User: The target is an Hpt domain-containing protein from Alphaproteobacteria, possibly just one domain of it, and the binder is a nanobody.

Target sequence: MVAEFSNPHIPTGDAPLFDLNHLQRYTGEDADLQKELLSLMIEQAERCLGLMMIAQERSDWRTAVHTLKGAARGVGAFALGDLCDQAEELPDIAWPGARVKIKYGIAATREAFGDLAG

Starting nanobody: QVQLVESGGGLVQAGGSLRLSCAASGSISDFRYVGWYRQAPGKQREVVATSAFGRPTKYADSVKGRFTISRDNDKNTVDLQMNNLKPEDTADYYCRALRRGGDSLAELYWGQGTQVTVSS

Structure prediction before any mutation:
């Protein structure tokens, strides 16, 4: 069990890291719009991670994680959304580990979107 | 909420020109992306031209060299200059914008459209 906390965590369920078909419902084949929606989601994710870093009350934590979850799922970043779902109701002792997982989830999501920018 | 209102459509002879404008209720400097789409009768809506900060403007192959997208900060409009128009350019034209904000899908807007008819 300890090994699971030492590795970057992508949810072990069936959620894809990124589902382009979901995003294409809103954008069609408009590559510029796809890139801008993904960039905007990453900007929101970084803001939410910053709020998670300074959160002192569970309500502040929950709000930041819930906002990040919605932003991720909205563009089809379902793996990141699931990480957020797992973190949303965590007690404060678990917050440092959750921040690390979500930080890596954001990075993995950004990398996957970078292939679309190509 | 942002409202987008297109204008400048109409009937024009093939080879002619039109300039479409998209007026915004909010500042267009807040739009990280703007685009023009069109929908011909019985066809799916397609992207025609796009402008995003930090990126070159892009055009559908069918309109390259004939259409130009631009932002007019003084008039607070996003414009589409259409030159050398062809009958196949006949469509409803829509502007689209993505504003900076927290919820990316809630910041994505459509205009209501303006009709362009190009007669042969």
């Amino acid at each position: 069990m300890v090994a699971e906390f030492s590795n970057p965590h992508i949810p072990t369920g069936d959620a894809p890291l990124f589902d382009l078909n979901h995003l294409q419902r809103y954008t069609g084949e408009d590559a510029d719009l796809q890139k801008e929606l993904l960039s905007l989601m990453i900007e929101q994710a970084e803001r939410c991670l910053g709020l998670m870093m300074i959160a002192q009350e569970r309500s502040d934590w929950r709000t930041a994680v819930h906002t990040l979850k919605g932003a991720a799922r909205g563009v089809g970043a379902f793996a990141l959304g699931d990480l957020c779902d797992q973190a949303e109701e965590l007690p404060d002792i678990a917050w440092p580990g959750a921040r690390v997982k979500i930080k890596y989830g954001i990075a993995a999501t950004r990398e996957a979107f970078g292939d679309l920018a190509g | 909420q942002v409202q987008l209102v297109e204008s400048g459509g109409g009937l024009v002879q093939a080879g002619g020109s039109l300039r479409l404008s998209c007026a915004a209720s909010g500042s267009i400097s807040d739009f990280r992306y703007v685009g023009w789409y069109r929908q011909a009768p019985g066809k799916q809506r397609e992207v025609v031209a796009t402008s995003a900060f930090g990126r070159p403007t892009k055009y559908a192959d069918s309109v390259k060299g004939r259409f130009t997208i631009s932002r007019d900060n003084d008039k607070n409009t996003v414009d589409l200059q259409m030159n050398n128009l062809k009958p196949e350019d006949t469509a409803d034209y829509y502007c689209r914008a993505l504003r900076r904000g927290g919820d990316s899908l809630a910041e994505l807007y459509w205009g209501q459209g303006t009709q362009v008819t190009v007669s042969s």

Where do they meet?

Advisor: On a mostly helical target surface, where acidic Asp30, Asp32, Glu36 and Glu43 accompany hydrophobic Leu33, Leu37 and Leu40. Numbering runs sequentially along each chain, not by an antibody scheme. All structures and binding changes here are computed, with no measurement to confirm them.

User: In the binder's CDR3, Leu108 rests against target Leu33. Is p.Leu108Gly predicted to hurt or help binding?

Advisor: It is predicted to hurt badly. Gly108 makes no lasting contact, and binder Val47 and Leu105 lose target Asp30 and Gly74, respectively. The leucine probably supplies hydrophobic packing that steadies the loop.

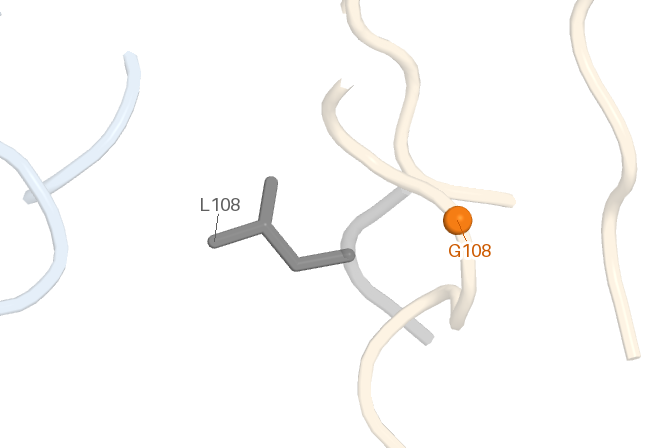
The p.Leu108Gly swap, old binder overlaid on the new pose, with old side chain gray and new orange; target residues, otherwise blue, are too distant to draw. Only one of the repeated predictions is pictured each time, with dashes for its possible hydrogen bonds; some don't hold up in repeat predictions, and the text doesn't count them.

User: True or false: p.Leu108Phe, offering target Leu33 a bigger partner, would cost predicted binding.

Advisor: True, much is lost, and the model cannot place the binder reliably. With no trustworthy contacts to read, I can only infer that leucine's size and shape matter.

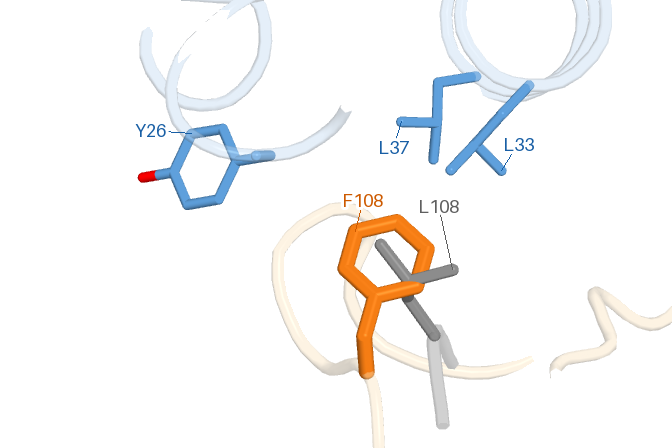
The p.Leu108Phe swap with target Tyr26, Leu33 and Leu37.

User: Gly101 in CDR3 grazes target Leu40 and Arg47. Is p.Gly101Val likely to make the binder stickier?

Advisor: No, it is predicted to be far less sticky. Val101 finds no stable partner, and binder Leu105 leaves target Tyr26, Leu37 and Gly74. Those losses need not be the cause; the loop may require a backbone shape that favors glycine.

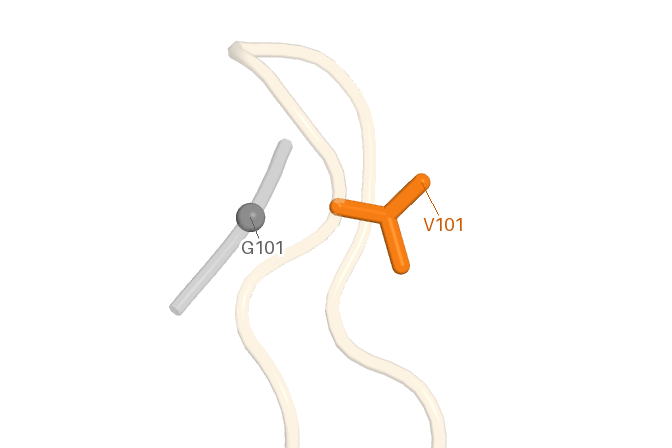
The p.Gly101Val swap, with no target residue near enough to show.

User: Ser104 in CDR3 lies against target Leu40. My colleague thinks p.Ser104Gly binds more poorly. Is that so?

Advisor: No, it is predicted to bind more strongly and becomes the best design so far. Gly104 only brushes target Gln44, but binder Arg32 gains a hydrogen bond to target Ser39, and binder Arg100 settles on target Leu40, albeit near the target's like-charged Arg47. Glycine may let the loop reseat. Binder Leu105 sheds the same contacts as in the previous round, so they appear dispensable.

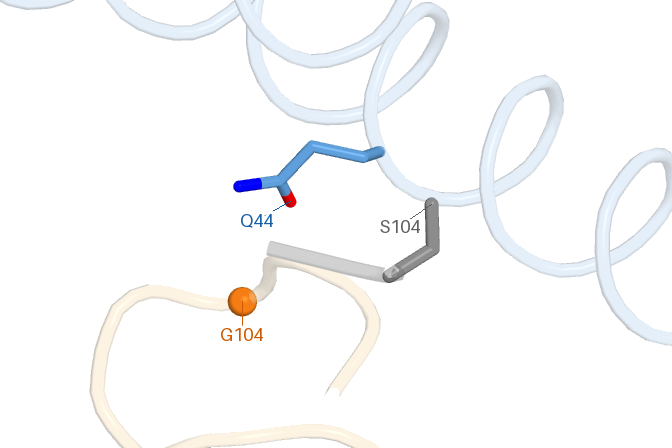
The p.Ser104Gly swap with target Gln44, the old binder overlaid on the new pose.

User: With Gly104 kept, CDR3's Leu105 now touches target Ala71. Should p.Leu105Gln go into affinity maturation?

Advisor: Yes, it seems to boost predicted binding, and the best design so far now carries both swaps. Gln105 merely skims target Gln44, so contacts do not explain the gain. Perhaps a polar side chain suits a position with so little packing.

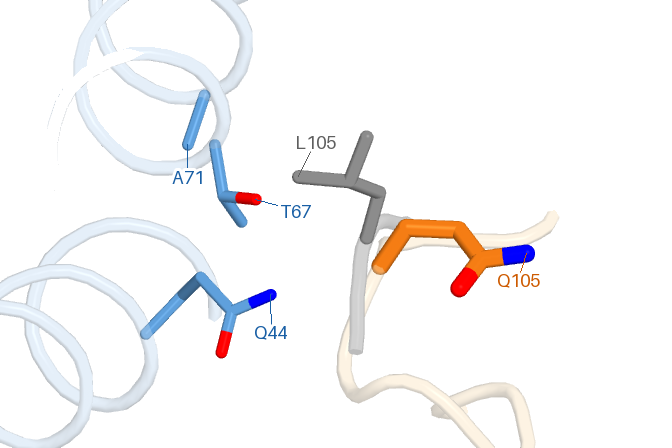
The p.Leu105Gln swap with target Gln44, Thr67 and Ala71.

User: Lys58 in CDR2 packs and forms a salt bridge with target Asp32, close to the target's positive Lys35. Does p.Lys58Arg hurt or help?

Advisor: Neither, by prediction, so Lys58 stays. Arginine keeps the packing, the salt bridge and the like-charged neighbor, suggesting that either positive residue does the same job.

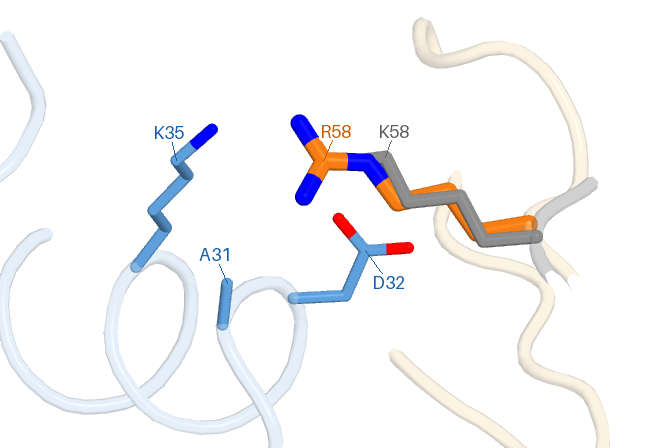
The p.Lys58Arg swap with target Ala31, Asp32 and Lys35.

User: Arg55 in CDR2 forms a salt bridge with target Glu36 while pressing on target Lys35. True or false: p.Arg55Thr would cost binding.

Advisor: False; computed binding is retained, though the swap is not carried forward. Thr55 only grazes target Asp32 and Lys35. Losing the salt bridge may be offset by relief from charge repulsion.

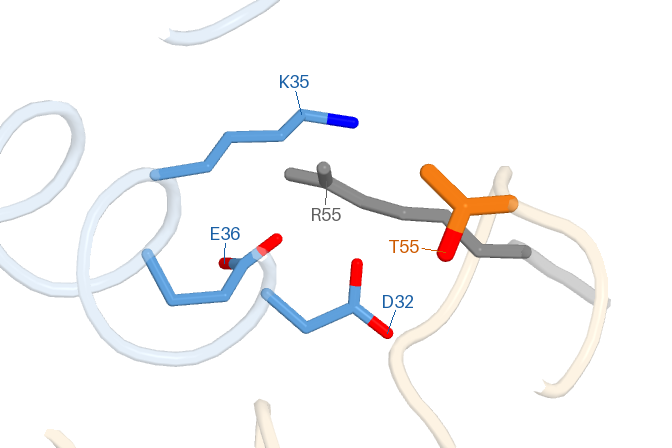
The p.Arg55Thr swap with target Asp32, Lys35 and Glu36.

User: Tyr33 in CDR1 hydrogen-bonds to target Asp30 and lies against it and target Asp32, Leu33 and Glu36. Is p.Tyr33Ser likely to be stickier?

Advisor: No, it is modelled as less sticky. Ser33 hydrogen-bonds to target Glu36, but the ring's packing disappears. Binder Arg32 loses its Glu36 salt bridge, and binder Thr50 releases target Asp32. New contacts from binder Gln105 and Trp110 apparently cannot compensate.

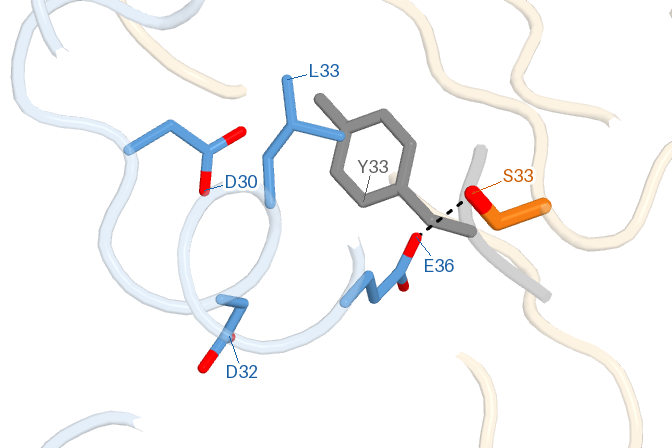
The p.Tyr33Ser swap with target Asp30, Asp32, Leu33 and Glu36.

User: Ala106 in CDR3 just reaches target Leu37 and Leu40. My colleague expects p.Ala106Leu to bind more poorly than the best design so far. Do you agree?

Advisor: Yes, predicted binding falls sharply. Leu106 packs against target Leu40 and Met41, and binder Arg100 gains hydrogen bonds, while binder Asp103 loses its backbone hydrogen bond to target Gln44. The added bulk may shift the loop unfavorably despite the new contacts.

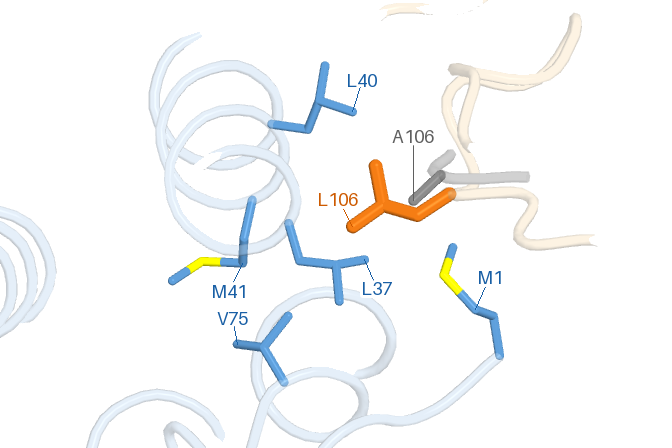
The p.Ala106Leu swap with target Leu37, Leu40 and Met41 among its neighbors.

User: Thr50 in CDR2 touches and hydrogen-bonds to target Asp32. Does p.Thr50His belong in affinity maturation?

Advisor: No, it seems to undermine modelled binding. His50 meets target Asp30 and Asp32 without the hydrogen bond, and binder Tyr33 and Tyr37 lose some packing. The ring probably crowds those tyrosines.

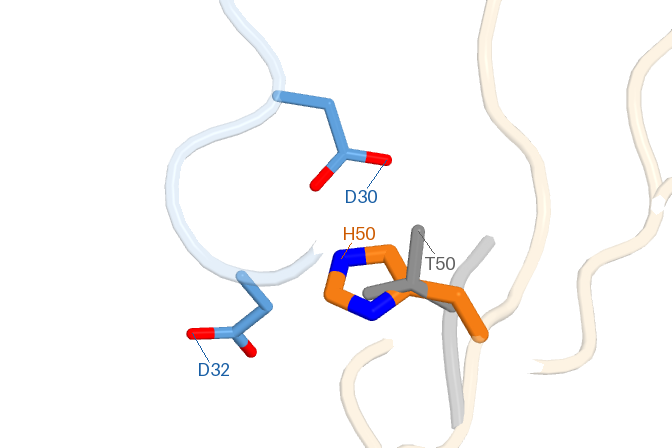
The p.Thr50His swap with target Asp30 and Asp32.

User: Arg32 in CDR1 makes salt bridges to the target's Glu36 and Glu43, hydrogen-bonds to its Ser39 and leans on its Leu40. Say whether p.Arg32Met hurts or helps.

Advisor: It hurts predicted binding greatly. Met32 keeps only the Leu40 contact, and binder Asp103 loses its bond to target Gln44. Methionine offers length without charge, which this acidic patch seems to need.

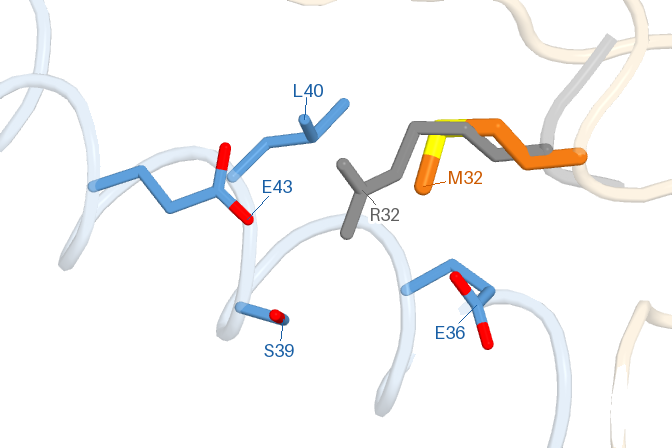
The p.Arg32Met swap with target Glu36, Ser39, Leu40 and Glu43.

User: Back to binder Thr50 and its hydrogen bond to target Asp32. True or false: p.Thr50Ser would sacrifice binding.

Advisor: False; predicted binding holds about level, and Thr50 stays. Ser50 scarcely reaches Asp32, so the hydrogen bond looks expendable, and histidine's problem was more likely bulk.

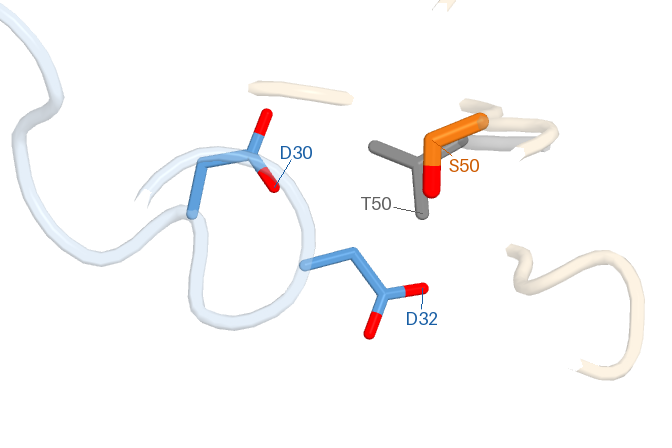
The p.Thr50Ser swap with target Asp30 and Asp32.

User: Leu98 in CDR3 nestles among target Leu33, Glu36, Leu37 and Leu40. Would p.Leu98Gly make the binder stickier?

Advisor: No, the prediction is less sticky. Gly98 has no persistent contact, and binder Arg32 loses its bond to target Ser39. Binder Leu108 now reaches target Leu37, but probably cannot fill the hydrophobic gap.

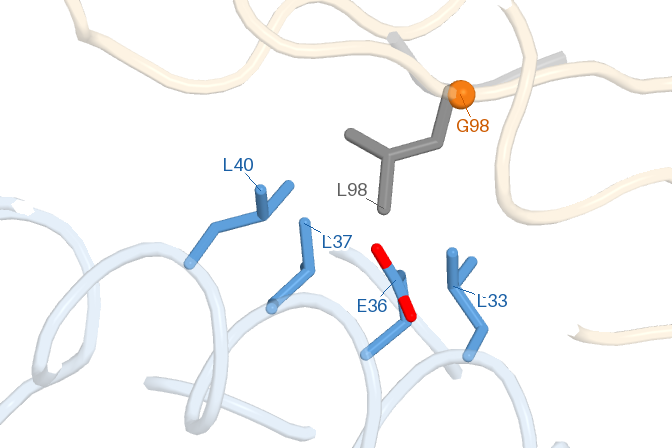
The p.Leu98Gly swap with target Leu33, Glu36, Leu37 and Leu40.

User: At that same leucine cluster, my colleague suspects p.Leu98Gln weakens binding. What is your opinion?

Advisor: The prediction agrees, by a wide margin. Gln98 touches only target Leu33 and Leu37, while binder Arg32 and Arg55 lose their bonds to target Ser39 and Glu36, respectively. Burying a polar amide among leucines is probably costly.

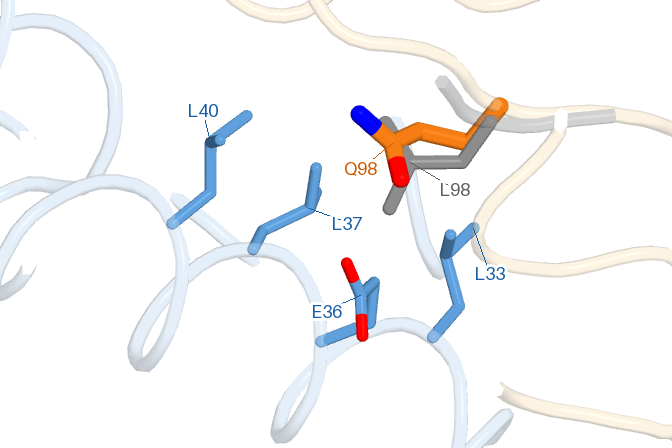
The p.Leu98Gln swap with target Leu33, Glu36, Leu37 and Leu40.

User: Binder Tyr33 contacts target Leu33 and acidic Asp30, Asp32 and Glu36. Should p.Tyr33Lys go into affinity maturation?

Advisor: No, it severely undermines computed binding. Lys33 forms a salt bridge with target Asp30, but the ring's packing is gone and binder Thr50 loses target Asp32. A complementary charge seems a poor substitute for that broad fit.

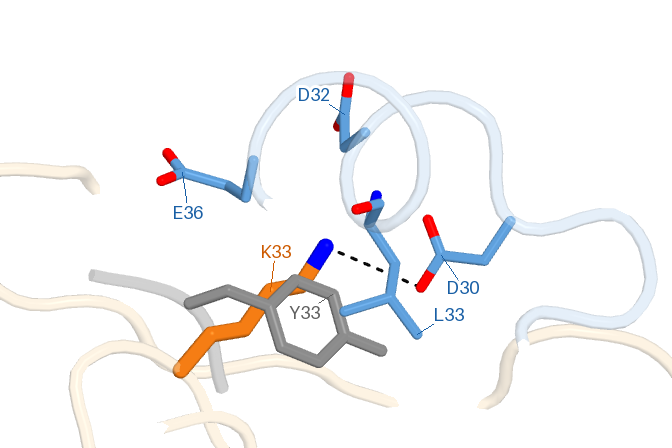
The p.Tyr33Lys swap with target Asp30, Asp32, Leu33 and Glu36.

User: Arg96 in CDR3 hydrogen-bonds to the backbone of target Tyr26 and rests on target Leu33. Does p.Arg96Lys hurt or help?

Advisor: It is predicted to hurt. Lys96 keeps both contacts, and only binder Thr50's packing against target Asp32 goes, so the contacts explain little. Arginine's flat guanidinium group may simply fit better.

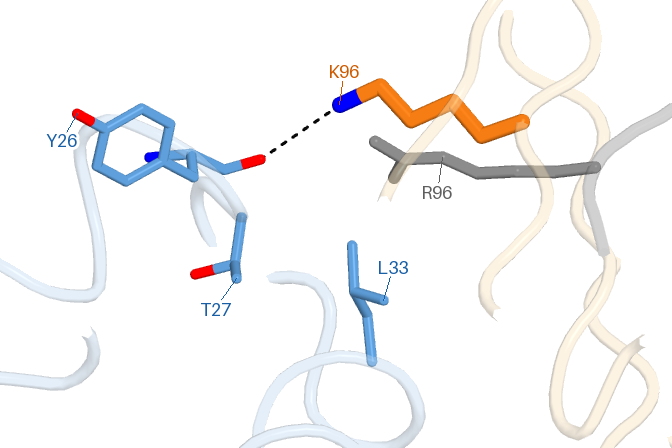
The p.Arg96Lys swap with target Tyr26, Thr27 and Leu33.

User: True or false: p.Tyr33Trp, enlarging the binder ring whose hydroxyl bonds to target Asp30, would cost binding.

Advisor: True, and the predicted loss is large. Trp33 still covers target Asp32, Leu33 and Glu36 and hydrogen-bonds to Asp32, but it leaves Asp30, against which binder Tyr37 also stops packing. Binder Gly104 and Gln105 gain hydrogen bonds, yet tyrosine's fit at target Asp30 appears to matter more.

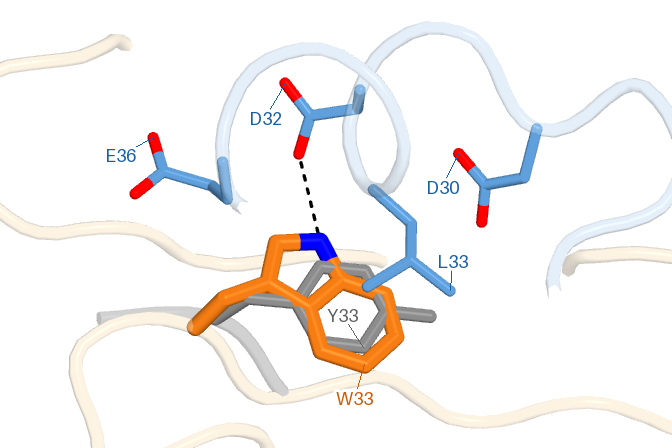
The p.Tyr33Trp swap with target Asp30, Asp32, Leu33 and Glu36.

User: Which design is best overall?

Advisor: The one carrying p.Ser104Gly and p.Leu105Gln, which is predicted to bind better than the start. In its confidently modelled interface, binder Arg100 forms a salt bridge with target Glu43, and binder Asp103's backbone bonds to target Gln44.

Final sequence: QVQLVESGGGLVQAGGSLRLSCAASGSISDFRYVGWYRQAPGKQREVVATSAFGRPTKYADSVKGRFTISRDNDKNTVDLQMNNLKPEDTADYYCRALRRGGDGQAELYWGQGTQVTVSS

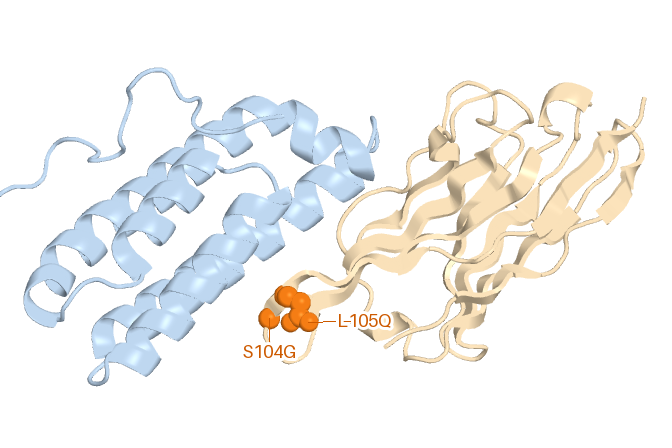
The whole final complex, target pale blue and binder pale orange, with side chains that differ from the start as orange spheres.

User: What does this target want from a binder?

Advisor: For the target's acidic residues, the predictions favor a positive arginine at binder position 32 and a tyrosine at 33 that both packs and reaches target Asp30. For the target's leucines, they favor binder Leu98 and Leu108, with Arg96 rather than lysine alongside. Elsewhere in CDR3 they prefer glycine at 101 and 104, polar glutamine at 105 and small alanine at 106.

They tolerate serine at binder position 50, threonine at 55 and arginine at 58. They argue against adding bulk at 50, 101, 106 or 108, stripping the side chain from 98 or 108, making 98 polar, removing the charge at 32, or trading Tyr33 for a smaller, charged or larger residue.